# Editing a minibinder against a Bacteroidales Fic-like protein

The target is the filamentation induced by cAMP protein Fic-like C-terminal domain-containing protein from Bacteroidales.

Target sequence: MRNQSLQTAQIPPHHYPTTDTVTDTVTDTVADTVKALLEVMGDRIMSRSEIMQELGLKHKTHFLESYLNPAIQLGLIEPTKKPNHPRQKYRQKKSKI

Starting binder: QLEFVSARASQDGDRMTLIPEYRDKNGRRYRKRFDFTVPGRSIKDIDNVVFNFVNNRPQATILFGDGIILLRSGIKESELRPIQ

Modelled complex:
Amino acid sequence: MRNQSLQTAQIPPHHYPTTDTVTDTVTDTVADTVKALLEVMGDRIMSRSEIMQELGLKHKTHFLESYLNPAIQLGLIEPTKKPNHPRQKYRQKKSKI
Amino acid sequence: QLEFVSARASQDGDRMTLIPEYRDKNGRRYRKRFDFTVPGRSIKDIDNVVFNFVNNRPQATILFGDGIILLRSGIKESELRPIQ
């Protein structure tokens, strides 16, 4: 799964010219919204509208830009169906440590 | 197309190291080392770690229990070093 739209908008300025590794810290605002999204989801598989309802959000663009898309780009949630599926659902992604 | 197999985590002071291992369709294995500066935190404070590929670059994301999120992107997938 690829997270392409997050590449430059969330990365703060840094001094790594052509580096093999880029260090980044997610802003406090994005961390807060992503944390809230993860808390309402838990282990559930949920649609966009279900997540919005649990968060109490009415504005779709705000939800997508501040909650859903950042969580996807960070790799913390993933779609469960094919790209562009009309009834897409999402779940939290985990890797074994 | 590389498949995630496993990862190791270790820590030396404020430096936390994550090393995911990947496998290709032929069974050849690859590793990428991610180093994070994590002052005041330890491996036990991690809620989740995820490993992705974005624009053919391996990426690691750490979510700590206090809500801090750290992200690193590695070199291109085609430049990962095989183990064998």
């Amino acid at each position: 799964m690829r997270n392409q739209s997050l590449q430059t908008a969330q990365i703060p300025p840094h001094h790594y010219p052509t580096t093999d590794t880029v260090t980044d810290t997610v802003t406090d605002t994005v961390a807060d919204t992503v944390k809230a999204l993860l808390e309402v989801m838990g282990d559930r598989i949920m649609s966009r509208s279900e997540i919005m309802q649990e968060l109490g959000l009415k504005h779709k663009t705000h939800f997508l830009e501040s909650y859903l898309n950042p969580a996807i780009q960070l790799g913390l949630i993933e779609p469960t169906k094919k790209p562009n599926h009309p009834r897409q659902k999402y779940r939290q992604k985990k890797s074994k440590i | 197309q590389l498949e995630f197999v496993s990862a190791r985590a270790s820590q030396d002071g404020d430096r936390m190291t994550l090393i995911p291992e990947y496998r290709d369709k032929n069974g050849r294995r690859y590793r990428k080392r991610f180093d994070f500066t994590v002052p005041g935190r330890s491996i036990k404070d991690i809620d989740n770690v995820v490993f992705n590929f974005v624009n053919n670059r391996p990426q690691a994301t750490i979510l700590f229990g206090d809500g801090i999120i750290l992200l690193r992107s590695g070199i291109k997938e085609s430049e990962l070093r095989p183990i064998q």

All structures and binding effects here are predicted rather than measured, and could be mistaken.

## 1. R72→F

Is predicted binding preserved, improved or reduced following R72→F?

Result: Preserved. On the binder's seventh strand, phenylalanine rests against target T23 just as arginine does, though the pose shifts. The charge seems dispensable here. The starting design remains the current lead.

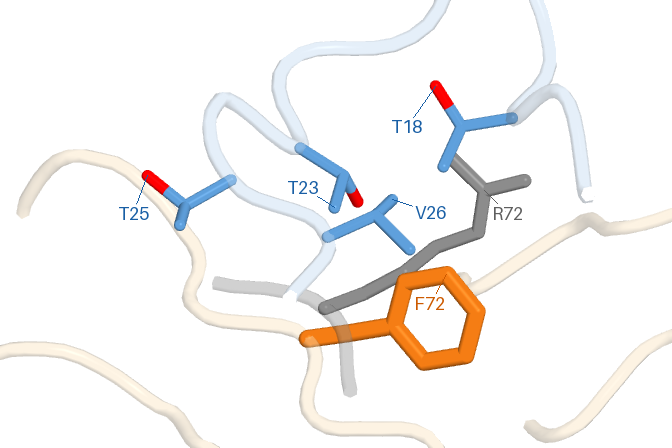
R72→F near target T23 and T25, with the old binder overlaid on the new pose (old side chain gray, new orange, target blue). Only one of the repeated predictions is pictured each time, with dashes for its possible hydrogen bonds; the text goes by what most predictions agree on, which may be fewer bonds.

## 2. F4→V, N48→E and N52→L

Is this variant expected to bind better or worse than the current lead?

Result: Far worse, with no reliable pose. In the lead, binder F4 lies against target S95, N48 hydrogen-bonds to the backbone of target K93, and N52 only grazes the target. Disturbing these contacts may be costly, but no single edit can be blamed.

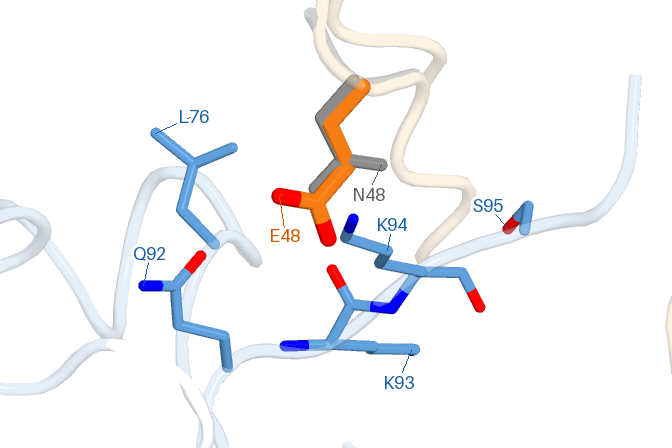
N48→E near target K93, K94 and S95, overlaid on the earlier pose.

## 3. F4→W

Which better describes the modelled F4→W variant: a stronger binder or a weaker one?

Result: Neither. The pose shifts, but tryptophan on the first strand meets target S95 as phenylalanine does. The larger ring appears to add nothing, so F4 stays.

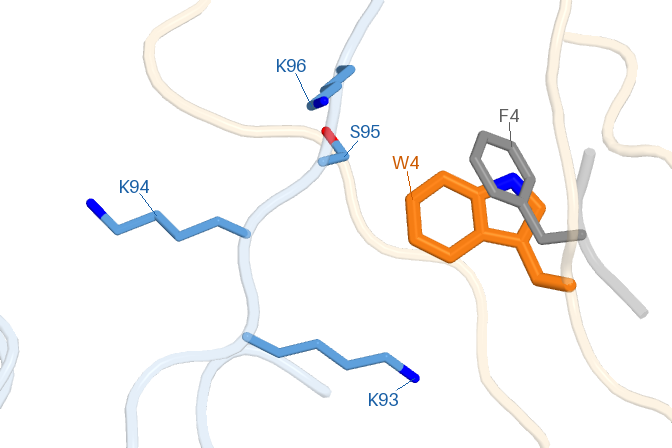
F4→W beside target K94, S95 and K96.

## 4. I75→K

What happens to predicted binding following I75→K?

Result: It improves, and this variant becomes the current lead. The loop isoleucine sits against target D20, an awkward partner for a hydrocarbon, while lysine merely brushes target V22. The binder also moves: its K32 forms a salt bridge with target D24, and its F34 and F36 reach target D24 and V26, although V50 loses some packing. The gain may come from this repositioning.

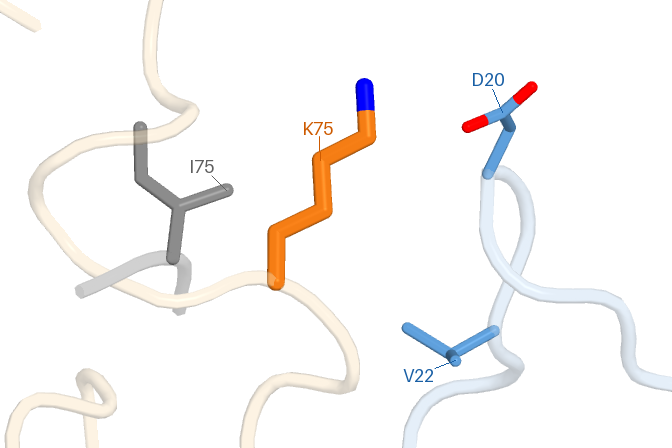
I75→K near target D20 and V22.

## 5. V50→T

Should we expect V50→T to bind better or worse than the current lead?

Result: Better, so the edit carries forward. Valine on the fifth strand contacts target K93. Threonine keeps that contact, adds packing against target G75 and L76, and hydrogen-bonds to the G75 backbone. It has nearly valine's shape, so its hydroxyl probably helps by satisfying a backbone group in the same space.

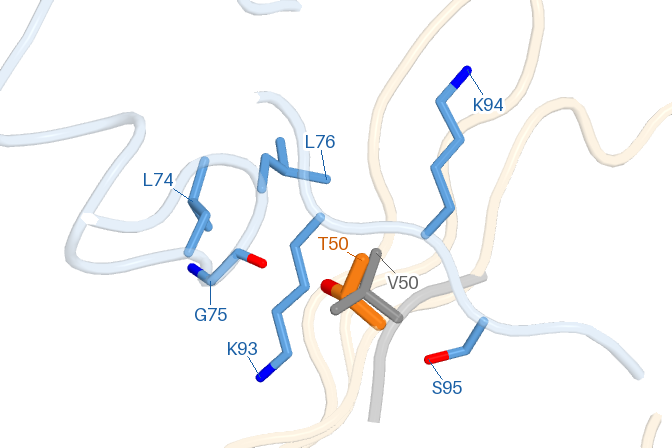
V50→T among target G75, L76 and K93.

## 6. R72→Y

Does R72→Y make a stronger or a weaker binder in the prediction?

Result: A much weaker one, without a dependable pose. In the current lead, binder R72 pairs backbone to backbone with target T25. Tyrosine could make the same bond, so that contact doesn't explain the drop.

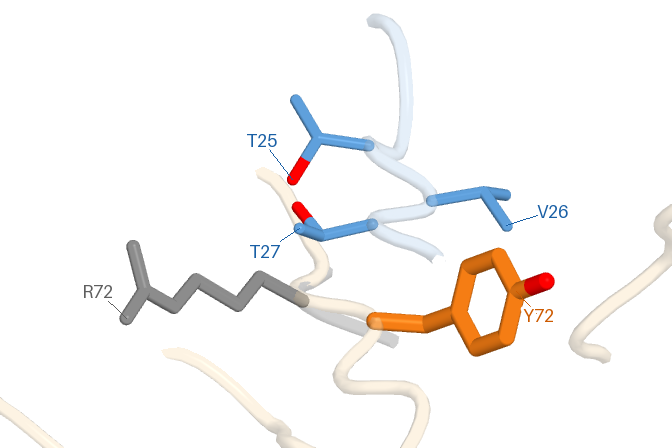
R72→Y near target T25, V26 and T27, overlaid on the earlier pose.

## 7. K75→Y

Is computed binding preserved, improved or reduced following K75→Y?

Result: Sharply reduced. Tyrosine presses against target D20 and V22, where lysine hardly makes contact. Isoleucine also sits against D20 and fares worse than lysine, suggesting that this acidic spot suits a flexible, charged neighbor better than a hydrophobic one.

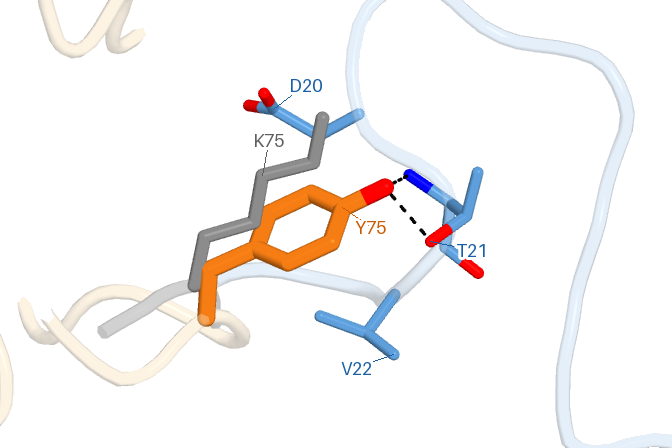
K75→Y beside target D20, T21 and V22.

## 8. A9→P, I68→E and S73→A

Would this variant be worth ordering over the current lead?

Result: No, predicted binding drops steeply. Binder I68 covers A31 and V34 on a target helix and pairs with the backbone of target T29. Glutamate gives those up for contact with target V30 and a salt bridge to K35, and the pose shifts. P9 gains contact with target I97, while position 73 stays peripheral. Losing hydrophobic cover is a plausible cause, though proline could also strain the first strand.

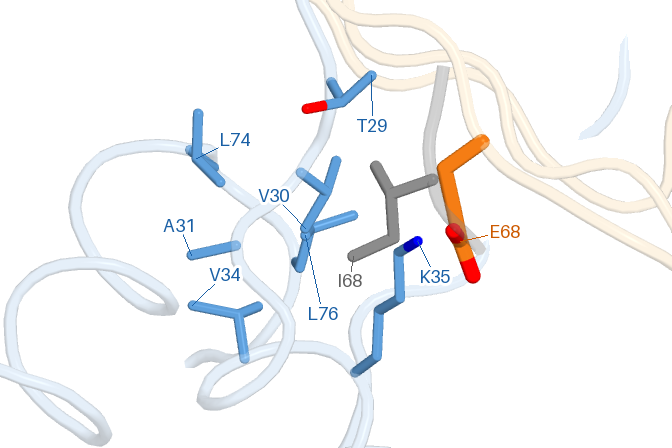
I68→E near target V30, A31, V34 and K35.

## 9. K32→E, D66→N and R72→Y

Is this variant modelled as a stronger binder or a weaker one?

Result: Stronger, and all three edits enter the current lead. Binder position 32 loses its salt bridge to target D24, while loop position 66 still only skims target K35. Position 72 switches its backbone partner from target T25 to V22, so the strands now align differently.

R72→Y alone is strongly unfavorable on the same lead, so its effect depends on the accompanying edits. Perhaps removing the K32 bridge frees the strands to slide, but no variant tests that separately.

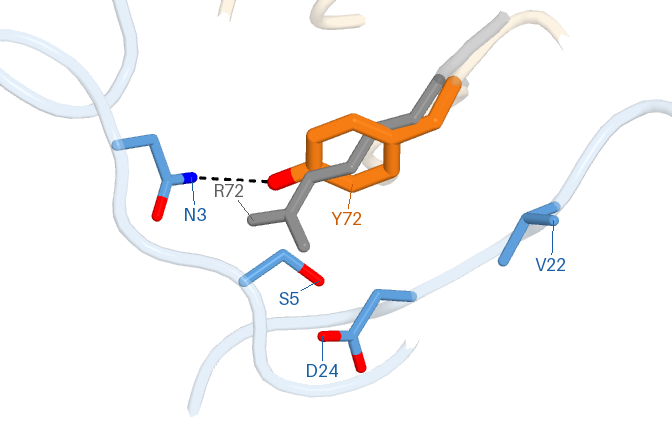
R72→Y near target V22 and D24, with the old binder overlaid on the new pose.

## 10. F34→L

How does predicted binding respond to F34→L?

Result: It falls sharply. Phenylalanine on the fourth strand lies against target T21, which leucine scarcely reaches. Contacts gained elsewhere don't compensate, suggesting that the ring's size matters.

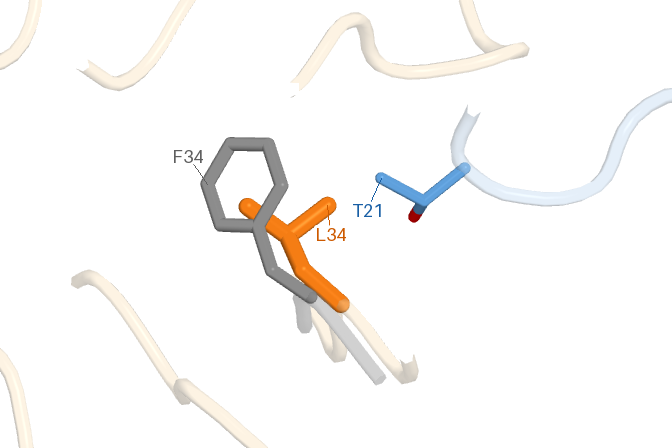
F34→L beside target T21.

## 11. D35→E

Is D35→E expected to bind better or worse than the current lead?

Result: About the same, so D35 stays. Both residues hydrogen-bond to target T21 through their own backbone, which probably makes side-chain length unimportant.

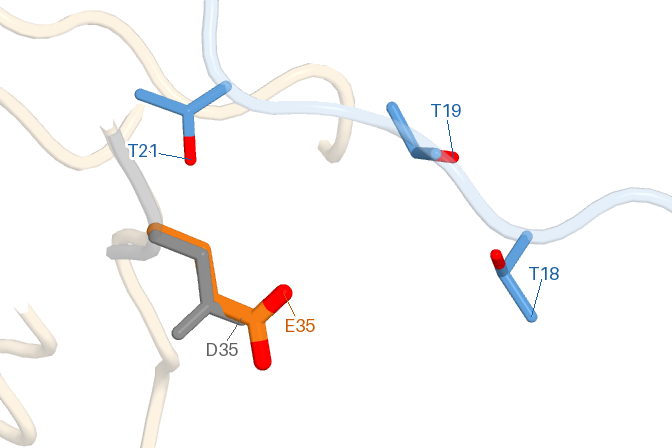
D35→E near target T19 and T21.

## 12. D47→E

Does the model make D47→E a stronger binder or a weaker one?

Result: Neither, and the lead is unchanged. Aspartate on the fifth strand has no stable target contact, whereas the longer glutamate forms a salt bridge with target K35. Such bridges compete with water, which may explain the lack of benefit.

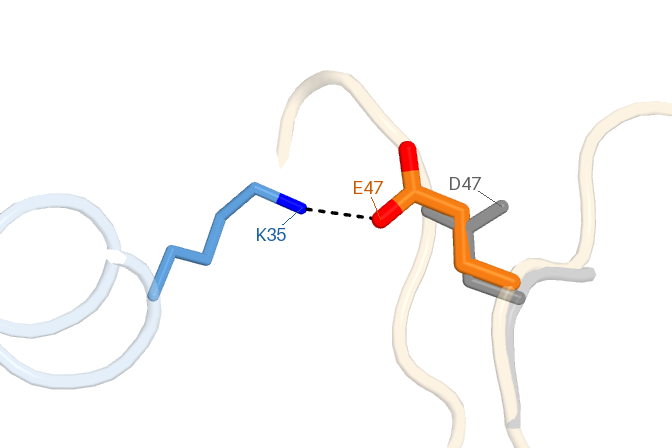
D47→E beside target K35.

## 13. L63→V

Is predicted binding preserved, improved or reduced following L63→V?

Result: Preserved, and L63 stays. Leucine on the sixth strand just grazes target L38, while valine settles against target K35 and L76. Further contacts appear elsewhere without a clear gain, so this position seems to tolerate either aliphatic shape.

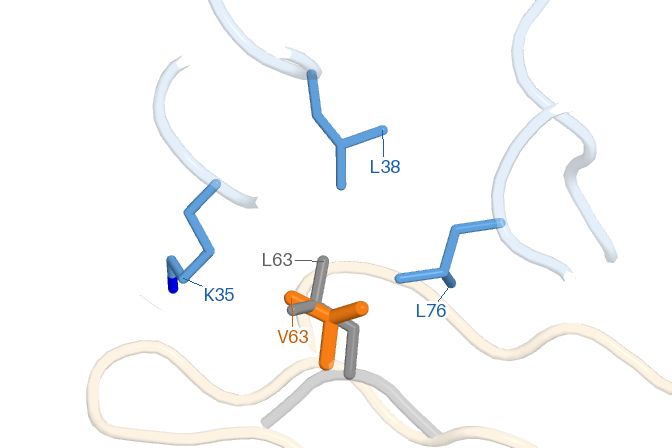
L63→V among target K35, L38 and L76.

## 14. N48→R, T61→L and Y72→R

Should this variant bind better or worse than the current lead, according to the prediction?

Result: Far worse, and no credible pose emerges. In the lead, binder N48 is now marginal and Y72 pairs with target V22. Binder T61 nestles against target L74 and L76 and hydrogen-bonds to the L74 backbone. Leucine lacks the hydroxyl for that bond, making it one suspect among the three edits.

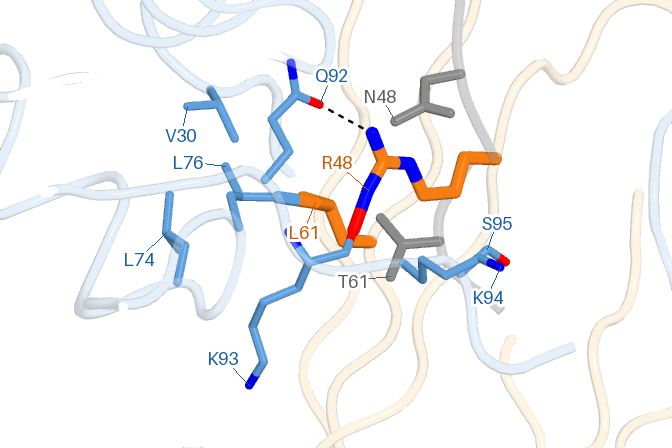
N48→R and T61→L near target L74, L76, K93 and S95.

## 15. N52→R

Which better describes the modelled N52→R variant: stronger or weaker?

Result: Weaker. Asparagine on the fifth strand hydrogen-bonds to target K93. Arginine instead bonds to the backbone of target Q73 and L74 and lies over L74 and G75, while binder T50 loses contact with target L76. The longer side chain may disturb its neighbor's fit.

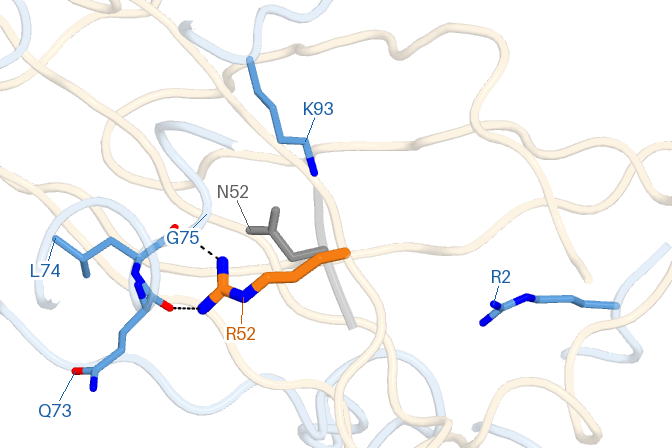
N52→R near target Q73, L74, G75 and K93.

## 16. T61→V, I69→H and L71→H

What happens to computed binding with these edits together?

Result: It drops steeply, leaving no trustworthy pose. Valine removes the T61 hydroxyl that can bond to target L74. Polar histidines replace binder L71, which lies on target T21 and T23, and the lightly engaged I69. Their individual effects can't be separated.

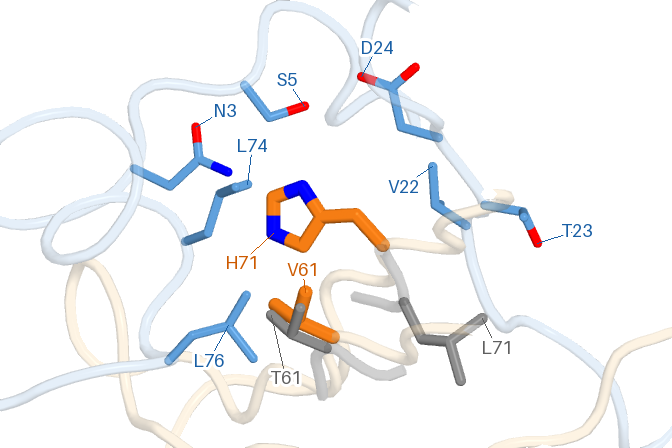
L71→H and T61→V near target T23, L74 and L76, overlaid on the earlier pose.

## 17. L71→G

Is L71→G expected to bind better or worse than the current lead?

Result: Far worse. With no side chain, glycine loses nearly all of leucine's contact with target T21 and T23, and neighboring L70 stops packing against target D24. Glycine's flexibility may also loosen the seventh strand.

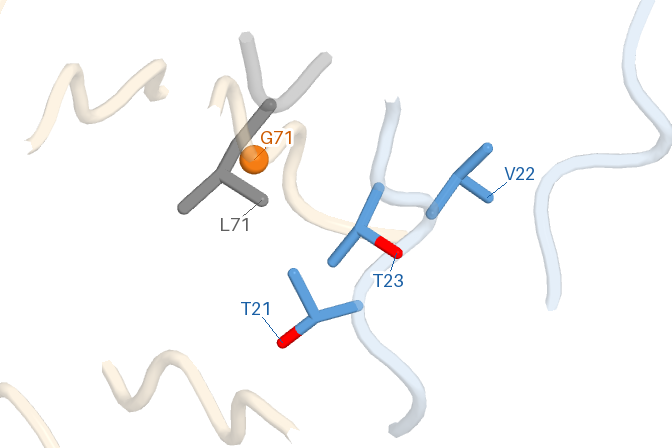
L71→G beside target T21, V22 and T23.

## 18. L70→P

Does L70→P give a stronger or a weaker binder in the prediction?

Result: A much weaker one, with no convincing pose. Binder L70 pairs with the backbone of target D24 and packs against target D24 and L74. Proline has no backbone NH to donate and fits strands poorly, so it probably breaks the pairing.

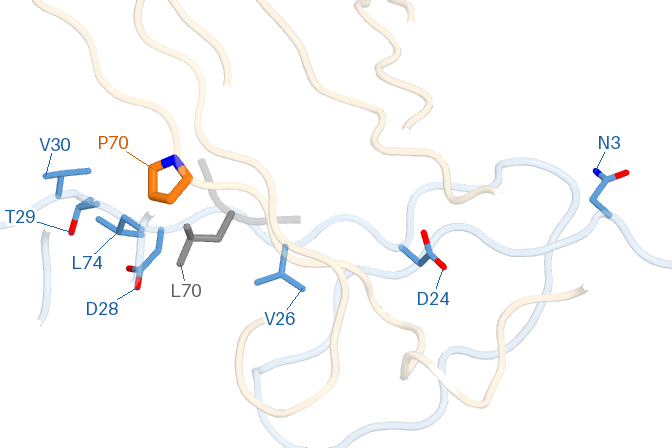
L70→P near target D24, V26 and L74.

## 19. I68→L

Is predicted binding preserved, improved or reduced following I68→L?

Result: Greatly reduced. Isoleucine fits against target V26, A31 and V34, but leucine only brushes target T25. The pose shifts, binder I69 moves onto that hydrophobic patch, and the backbone bonds from binder L70 to target D24 and binder D35 to target T21 disappear. Isoleucine's branching close to the backbone may help hold the strand in register.

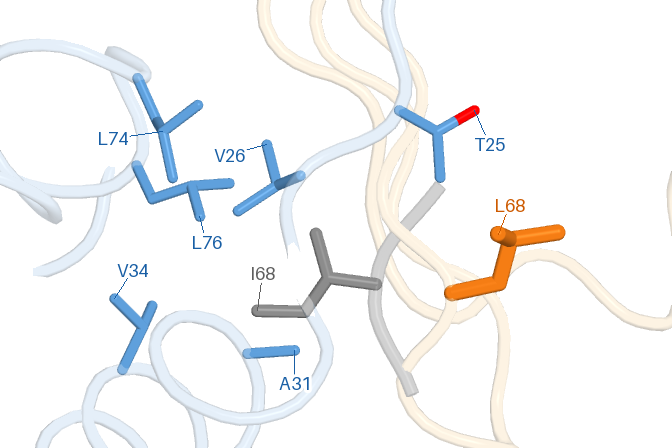
I68→L near target T25, V26, A31 and V34.

## What this target wants

The best design comes from variant 9 and carries K32→E, V50→T, D66→N, R72→Y and I75→K. It is predicted to bind far better than the starting design, with a confidently modelled interface.

Final binder: QLEFVSARASQDGDRMTLIPEYRDKNGRRYRERFDFTVPGRSIKDIDNVTFNFVNNRPQATILFGNGIILLYSGKKESELRPIQ

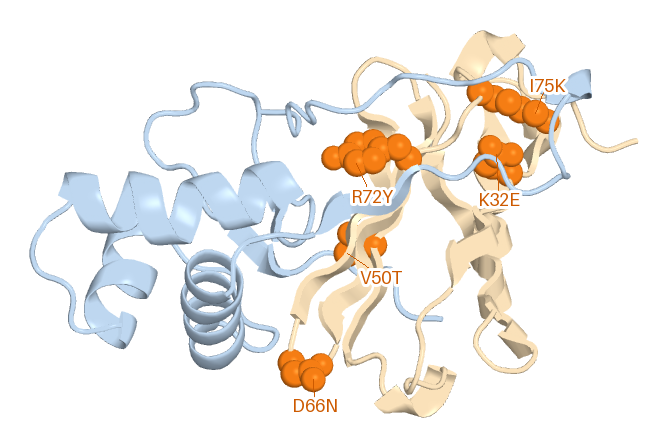
The final complex, with the target pale blue, the binder pale orange and side chains changed from the start as orange spheres.

The predictions favor a binder strand paired with the target's threonine-rich strand, with binder L70 and Y72 bonded to the backbone of target D24 and V22. Around that pairing, they favor well-fitted hydrophobic side chains: isoleucine at 68 against target V26, A31 and V34, leucine at 71 over target T21 and T23, and phenylalanine at 34 on target T21. Tyrosine at 72 is favored only in combination with the edits at 32 and 66.

Near target L74, G75, L76 and K93, the predictions favor compact polar residues. Binder T50 and T61 both pack and hydrogen-bond to the target backbone, though only T50's benefit is isolated, and N52 bonds to target K93. Binder F4, A9, V49 and F51 cover target S95 and I97, and lysine is the best residue tried at loop position 75.

The predictions argue against proline at 70, glycine at 71, leucine at 34 or 68, arginine at 52 and tyrosine at 75. Extra contacts alone are a poor guide: neither a salt bridge to target K35 nor added packing at binder position 63 brings a predicted gain.